The target was the ribonuclease P protein component from Cytophagales, possibly a single domain of it: MTDRRYTLSKNERLCGKKNIQELFNEGSSFYFFPFKVYYSFNKNKTEGDHCALFTVPKRLFSKAVDRNLLKRKIKEAYRLNKPQFYNIPTSRPINIAYIYTARKMLNYSDIESSMIRCQKKLADNILNAQNDEEKN

The starting binder was a 113-residue nanobody: QVQLVESGGGLVQPGRSLRLSCAASGYISRKYAMAWYRQAPGKQRELVASILNPRYIKYADSVKGRFTISRDNGKNTVYLQMNSLKPEDTAVYYCNVYFYDYWGQGTQVTVSS

Backbone model:
Amino acid sequence: MTDRRYTLSKNERLCGKKNIQELFNEGSSFYFFPFKVYYSFNKNKTEGDHCALFTVPKRLFSKAVDRNLLKRKIKEAYRLNKPQFYNIPTSRPINIAYIYTARKMLNYSDIESSMIRCQKKLADNILNAQNDEEKN
Amino acid sequence: QVQLVESGGGLVQPGRSLRLSCAASGYISRKYAMAWYRQAPGKQRELVASILNPRYIKYADSVKGRFTISRDNGKNTVYLQMNSLKPEDTAVYYCNVYFYDYWGQGTQVTVSS
Repeated sequence: MTDRRYTLSKNERLCGKKNIQELFNEGSSFYFFPFKVYYSFNKNKTEGDHCALFTVPKRLFSKAVDRNLLKRKIKEAYRLNKPQFYNIPTSRPINIAYIYTARKMLNYSDIESSMIRCQKKLADNILNAQNDEEKN
Repeated sequence: QVQLVESGGGLVQPGRSLRLSCAASGYISRKYAMAWYRQAPGKQRELVASILNPRYIKYADSVKGRFTISRDNGKNTVYLQMNSLKPEDTAVYYCNVYFYDYWGQGTQVTVSS
């Protein structure tokens, strides 16, 4: 039986060219090897799932089979660890992009370790932003 | 190194209420979220509710409308008011400060006729 807390549904996938462009143009970001992470609060919804996309640049990995394998590892690491991020109280759903930046294909354990740290960093940033709003 | 101690569990009939308390041994900054988790036999630990402050609260869908989380920073305490209890709420309940890997013994809640 699959625990739905560890799945990645259609509603949890960031899609739409305009939505993705807005995230990259207006979102906040941080770097945590091997990821560049962009994120923003969804201004149009107060409820619903967080949405994520995962990118492996063609300029780093020219073969599609390598990009797809790496993307599968990244997605797996995200979905298996997402409760630590999903469990924080947020005012709105979050849009997130993970961009892989290393020139080598890391093994799964290194990808998962970095994803866990990215999710913690993201949660810290969101909680701090919400606390800063309360002060204003 | 903050220690967390859960209390208030027990055996109750369906439809009844319980109030859980979680006392922290030291100060917990307002910037950290606090949460209640539960673990039923044979299942993974799951979020019940989390709170940063009264404006930022999250509930699991299964408890929304029945459970209320609250926080008293002056007493370093987080509470879970559990109303309209159901047999599926039976679990060990744990509190946690978000991102700390400290888990106490928890408090057992059993809902049975």

The site centered on target Q84 to S91, where a helix ran into a loop, and on helical residues from Q119 to K135. Target R5 and Y6 lay against the nanobody framework. Numbering is sequential along each chain and follows no antibody scheme. All structures and outcomes were computed predictions of the interface, and none was measured in a laboratory.

Variant 1 combined R55->K in CDR2 with F99->Q in CDR3, and its predicted affinity was higher than that of the starting design. F99 had rested against target K120 and A123, whereas glutamine only grazed K120, D124 and L127. Binder position 55 stayed at the margin, near target E134. These contacts did not explain the gain. The variant became the current lead.

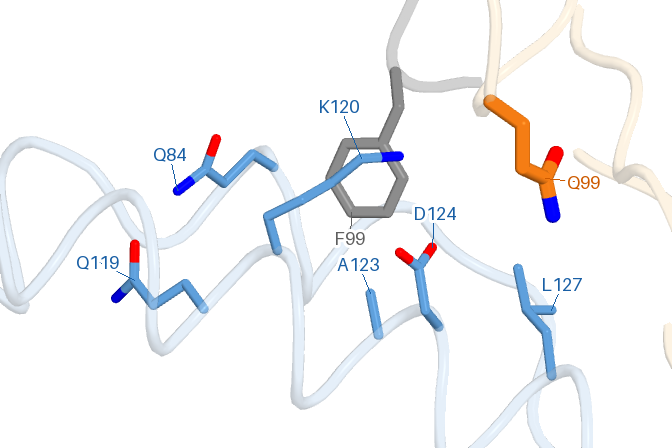
F99->Q near target K120, A123, D124 and L127, with the old side chain in gray, the new one in orange and target residues in blue. Here and below, any dashes link polar atoms that lie close in one sampled model; some don't hold up in repeat predictions, and the text doesn't count them.

Variant 2 carried P54->S and I57->T in CDR2 and left predicted affinity about the same. Neither residue at position 54 engaged the target steadily, and threonine, like isoleucine, merely brushed target P89. Binder K55 gained a salt bridge to target E133, while Y56 lost its packing against P89. The edits were not kept.

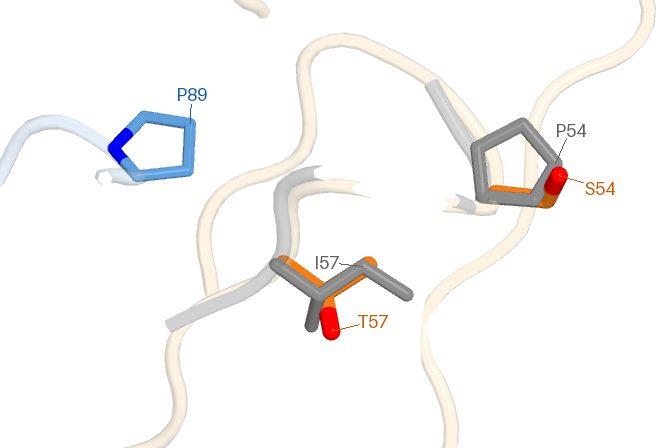
P54->S and I57->T, shown with target P89.

In variant 3, Y56->M and I57->V in CDR2 made no appreciable difference to predicted binding. Methionine preserved the tyrosine's contacts with target S91 and Q130 but gave up P89 and the hydrogen bond to E133, suggesting that this bond was dispensable. Valine stayed peripheral, and the current lead stood.

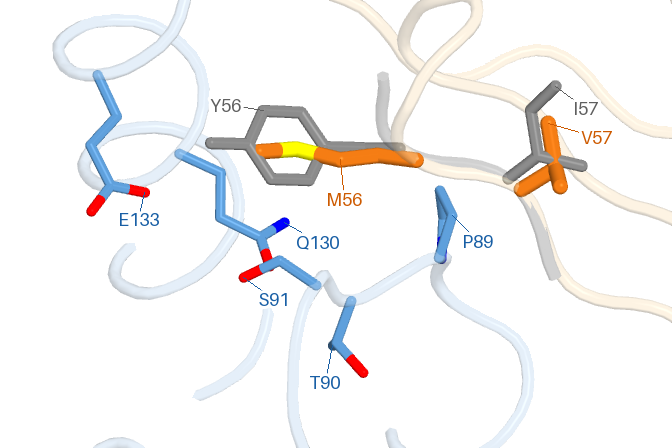
Y56->M and I57->V beside target P89, S91, Q130 and E133.

Variant 4, Y98->L in CDR3, was predicted to be neutral. Tyrosine had hydrogen-bonded to the backbone of target Q84 and lain against Q84, I88, A123 and L127. The smaller leucine settled on N87 and I88, so nonpolar contact around I88 may have sufficed. The edit was not carried forward.

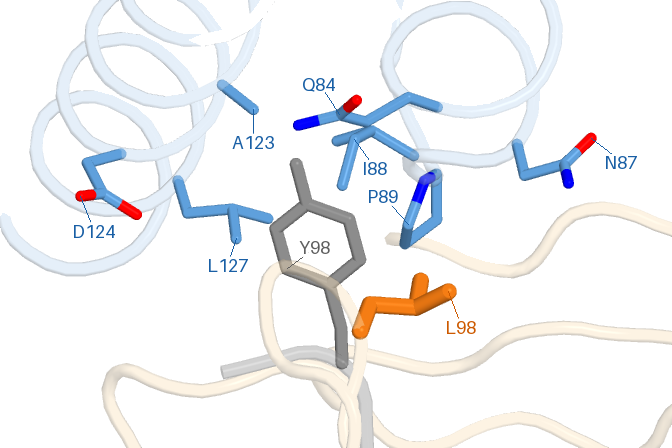
Y98->L among target Q84, N87, I88, A123 and L127.

Variant 5 contained I57->V alone, and predicted affinity was essentially unchanged. Both side chains only skimmed target P89, leaving little to lose with one methyl group. Binder A33 lost its contact with that proline at no evident cost. The current lead was retained.

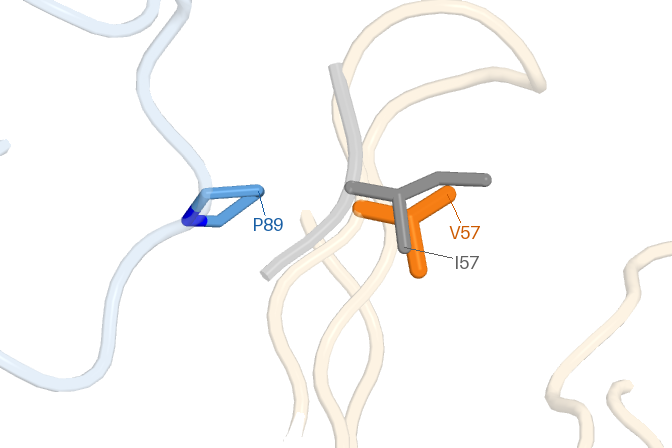
I57->V next to target P89.

Variant 6 paired S50->W with K58->V in CDR2 and gave a large predicted loss. S50 had hydrogen-bonded to the backbone of target N87 and touched P89, while K58 had lain along Y86 to P89. The variant could not be placed reliably on the target and was dropped. Crowding by tryptophan or the shorter reach of valine could have been responsible.

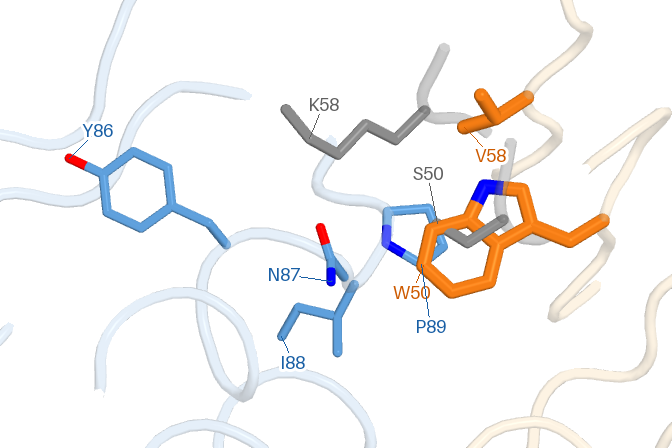
S50->W and K58->V with target Y86, N87, I88 and P89.

In variant 7, Y56->H was predicted to strengthen binding. Histidine kept the contacts with target P89, S91 and Q130, added T90 and E134, and lacked the hydrogen bond to E133. The smaller polar ring probably fitted better between the target's loop and helix. This variant became the current lead, carrying K55, H56 and Q99.

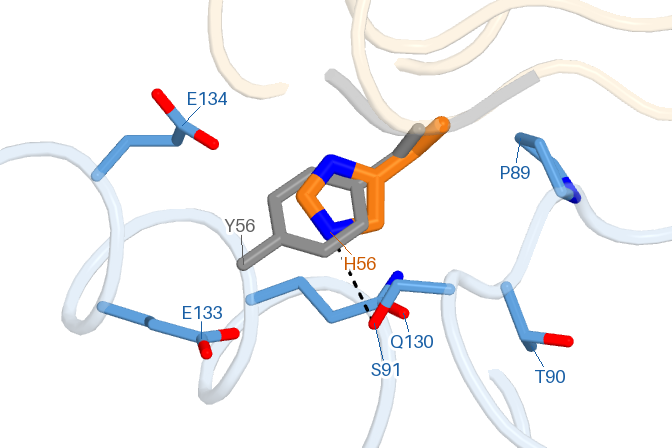
Y56->H amid target P89, T90, S91, Q130, E133 and E134.

Variant 8 combined K31->N in CDR1 with K55->R and H56->Y, and predicted affinity decreased. N31 still hydrogen-bonded to target N131, R55 formed a salt bridge with target E134, and tyrosine resumed its earlier contacts. Binder Q44 lost its bond to target Y6. Removal of the favorable histidine was a plausible cause, although the three edits were not separated. None was kept.

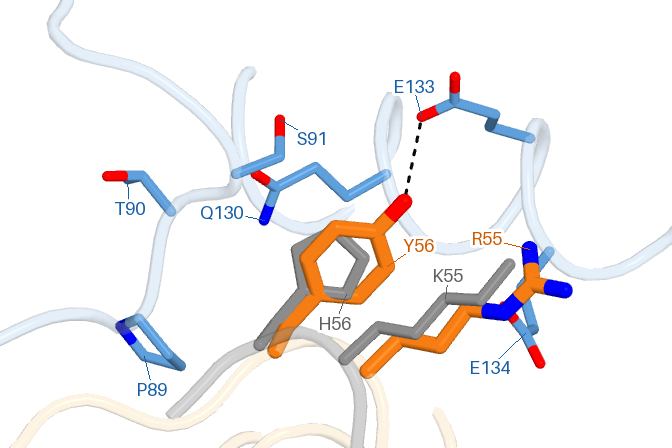
H56->Y and K55->R near target P89, S91, Q130, E133 and E134.

Variant 9 brought together K55->R, Y98->L and Q99->F for a predicted gain. Arginine replaced a glancing contact with a salt bridge to target E134. Leucine lay against target N87 and I88, giving up the tyrosine's contacts with A123 and L127. Where glutamine had scarcely reached the target, phenylalanine nestled among Q84, F85, I88, Q119, K120 and A123. Hydrogen bonding to target N131 passed from binder K31 to R30 and N53.

Y98->L alone had been neutral, and F99 had made fewer contacts beside Y98 in the starting design. Leucine may therefore have made room for the neighboring ring, though no single edit could be credited. The variant became the current lead.

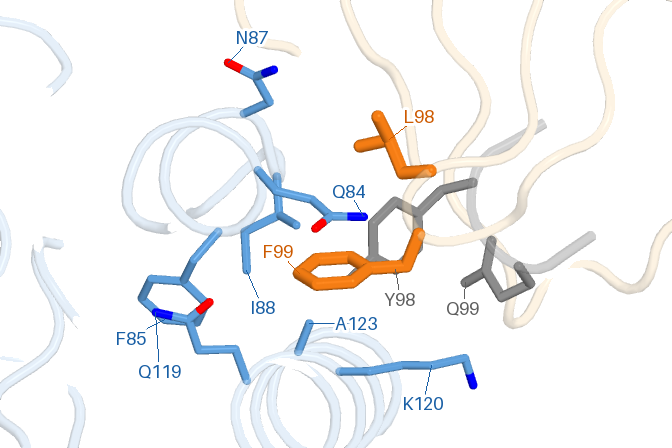
Y98->L and Q99->F with target Q84, F85, N87, I88, Q119, K120 and A123.

Variant 10, R30->S in CDR1, had about the same predicted affinity as the current lead and was not adopted. The hydrogen bond to target N131 came from the binder's backbone and survived the change of side chain. Binder Y100 lost its hydrogen bond to target K120 without a clear penalty.

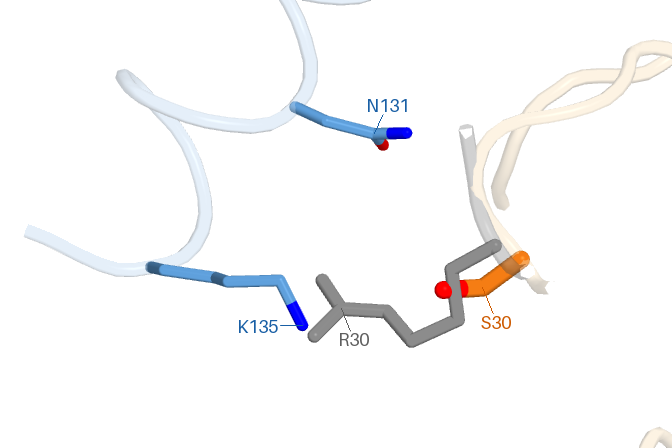
R30->S beside target N131 and K135.

In variant 11, the CDR3 edits L98->F, F99->L and Y100->K were predicted to destabilize the complex. F98 kept target N87 and I88 and added P89. L99 touched K120, A123 and D124 but no longer reached Q84, F85, I88 or Q119. K100 lost the tyrosine's hold on target K120, whose like charge may have repelled it. Poorer packing at positions 99 and 100 was a likely reason for the loss, and the edits were discarded.

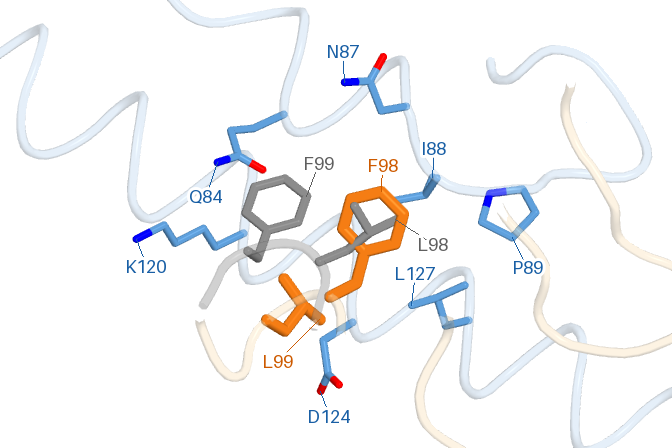
L98->F and F99->L near target N87, I88, P89, K120 and D124.

Variant 12 carried R30->I, I57->E and Y100->S, and its predicted affinity was far lower. No dependable bound arrangement emerged, so the new contacts were unknown. Serine removed the ring that had rested on target K120, and glutamate introduced a charge at a position near target P89. Positions 30 and 57 had tolerated other residues, but that did not clear these edits. The current lead stayed in place.

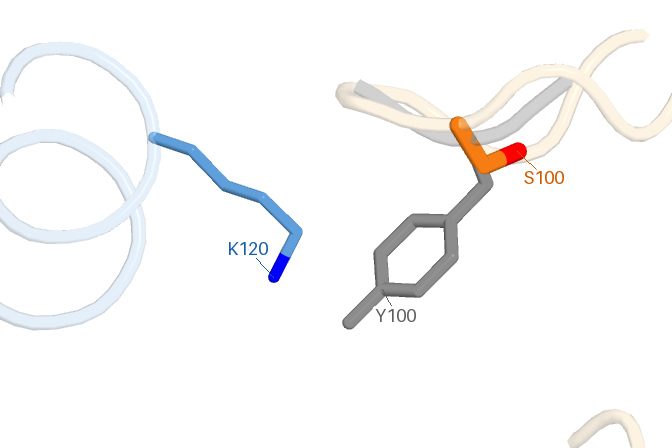
Y100->S beside target K120, with the variant laid onto the earlier design's pose.

Variant 13, Y100->P, was predicted to weaken binding and was set aside. Proline kept neither the packing nor the hydrogen bond with target K120, and binder F99 lost touch with target Q119. Because the bond had disappeared harmlessly in variant 10, the missing ring or proline's constraint on the backbone seemed the likelier cause.

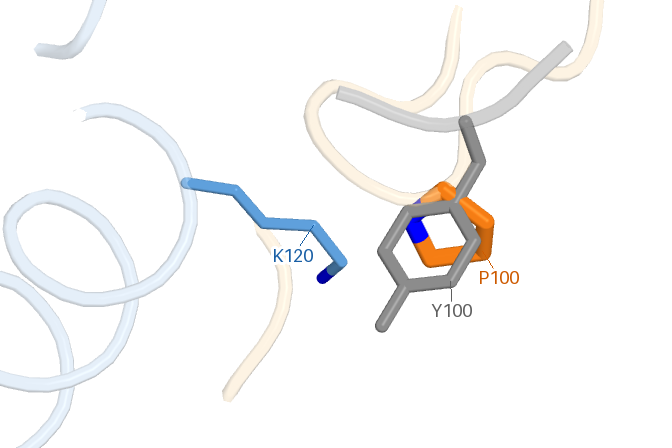
Y100->P next to target K120.

With S50->D, L52->F and F99->L in variant 14, predicted affinity decreased sharply. In the current lead, S50 had bonded to the backbone of target N87, L52 had lain against L127 and N131, and F99 had spanned both segments of the site. The modelled complex was too uncertain to show new contacts. A buried charge, added bulk or reduced packing could each have contributed, and the edits were not retained.

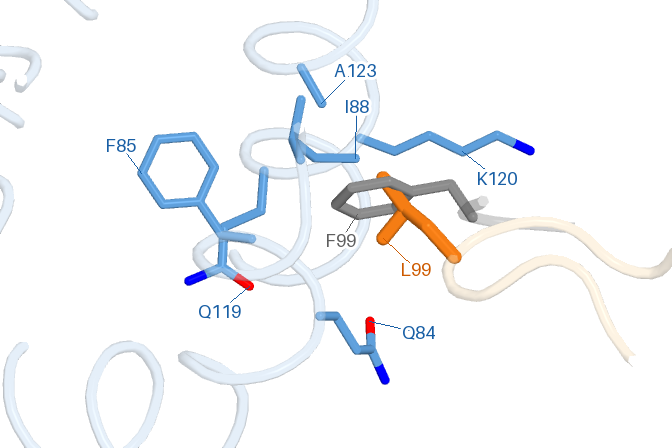
F99->L with target Q84, F85, I88, Q119, K120 and A123.

Variant 15, F99->R, produced a large predicted loss and was rejected. Arginine formed a salt bridge with target D124 but abandoned all of the phenylalanine's contacts. Binder R30 and N53 also lost their bonds to target N131. The ion pair apparently could not replace a ring seated against largely nonpolar surfaces.

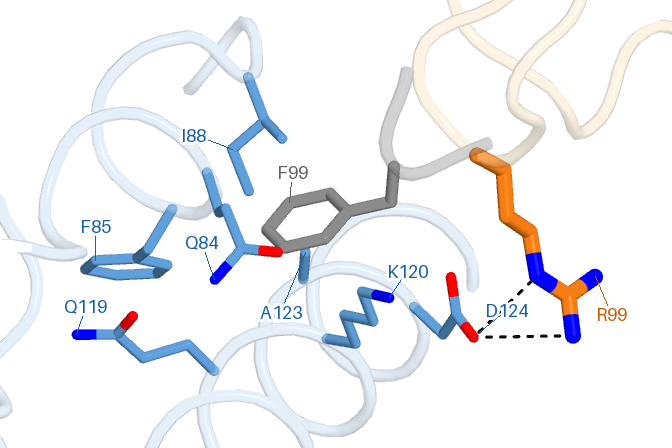
F99->R among target F85, I88, K120, A123 and D124.

In variant 16, L98->H lowered predicted affinity. Unlike leucine, histidine made no lasting contact with target N87 or I88. Binder F99 also lost target F85 and Q119, and Y100 lost its bond to K120, suggesting that leucine had helped to position its neighbors. The current lead was kept.

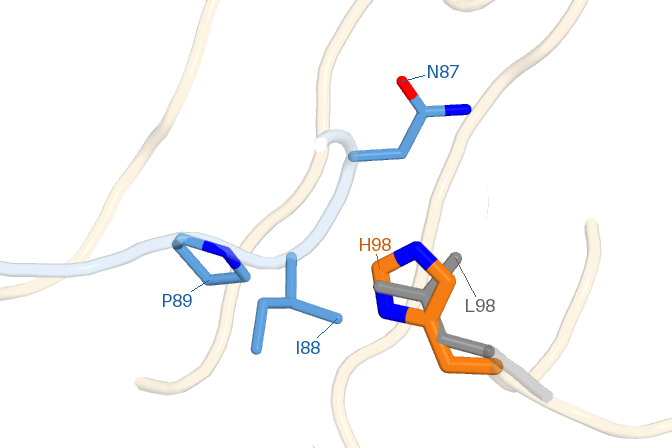
L98->H near target N87, I88 and P89.

Variant 17 joined L52->I with L98->Q and was predicted to weaken binding greatly. The leucines had covered target L127 and N131, and N87 and I88, respectively. With no reliable placement of the variant, the cause stayed open, but altered branching at position 52 or a polar amide at 98 could have disturbed this packing. Neither edit was kept.

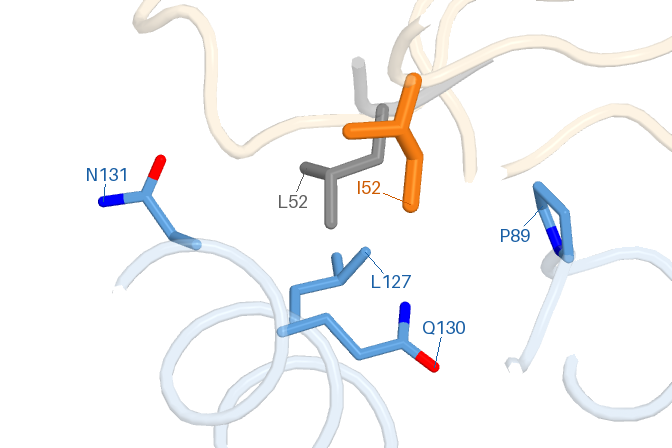
L52->I with target P89, L127, Q130 and N131.

The best design overall was variant 9: QVQLVESGGGLVQPGRSLRLSCAASGYISRKYAMAWYRQAPGKQRELVASILNPRHIKYADSVKGRFTISRDNGKNTVYLQMNSLKPEDTAVYYCNVLFYDYWGQGTQVTVSS

It differed from the start only by Y56->H and Y98->L, since the edits at positions 55 and 99 had been reversed. Its predicted affinity was far higher than the starting design's, and its interface was modelled with moderate confidence.

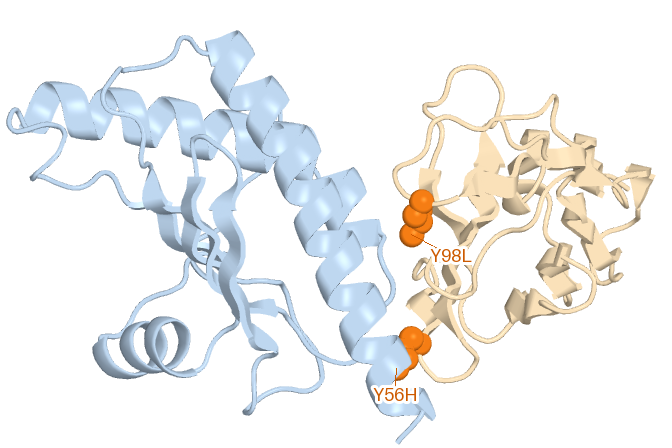
The final complex, with the target in pale blue, the binder in pale orange and side chains that differ from the start as orange spheres.

For this target, the predictions favored a CDR3 with leucine at 98 against target N87 and I88, phenylalanine at 99 between F85, I88 and A123, and tyrosine at 100 along K120. In CDR2 they favored a compact histidine at 56, near target S91 and Q130. The best design also retained a small hydrogen-bonding S50, an aliphatic L52, a long K58 and an R55 paired with target E134, although these were only ever edited alongside other positions. Binder positions 30, 54 and 57 accepted some substitutions without benefit. The predictions disfavored histidine at 98, arginine at 99, proline at 100, and combinations that put bulk or charge at 50. Close packing appeared to matter more than any one hydrogen bond or an added salt bridge.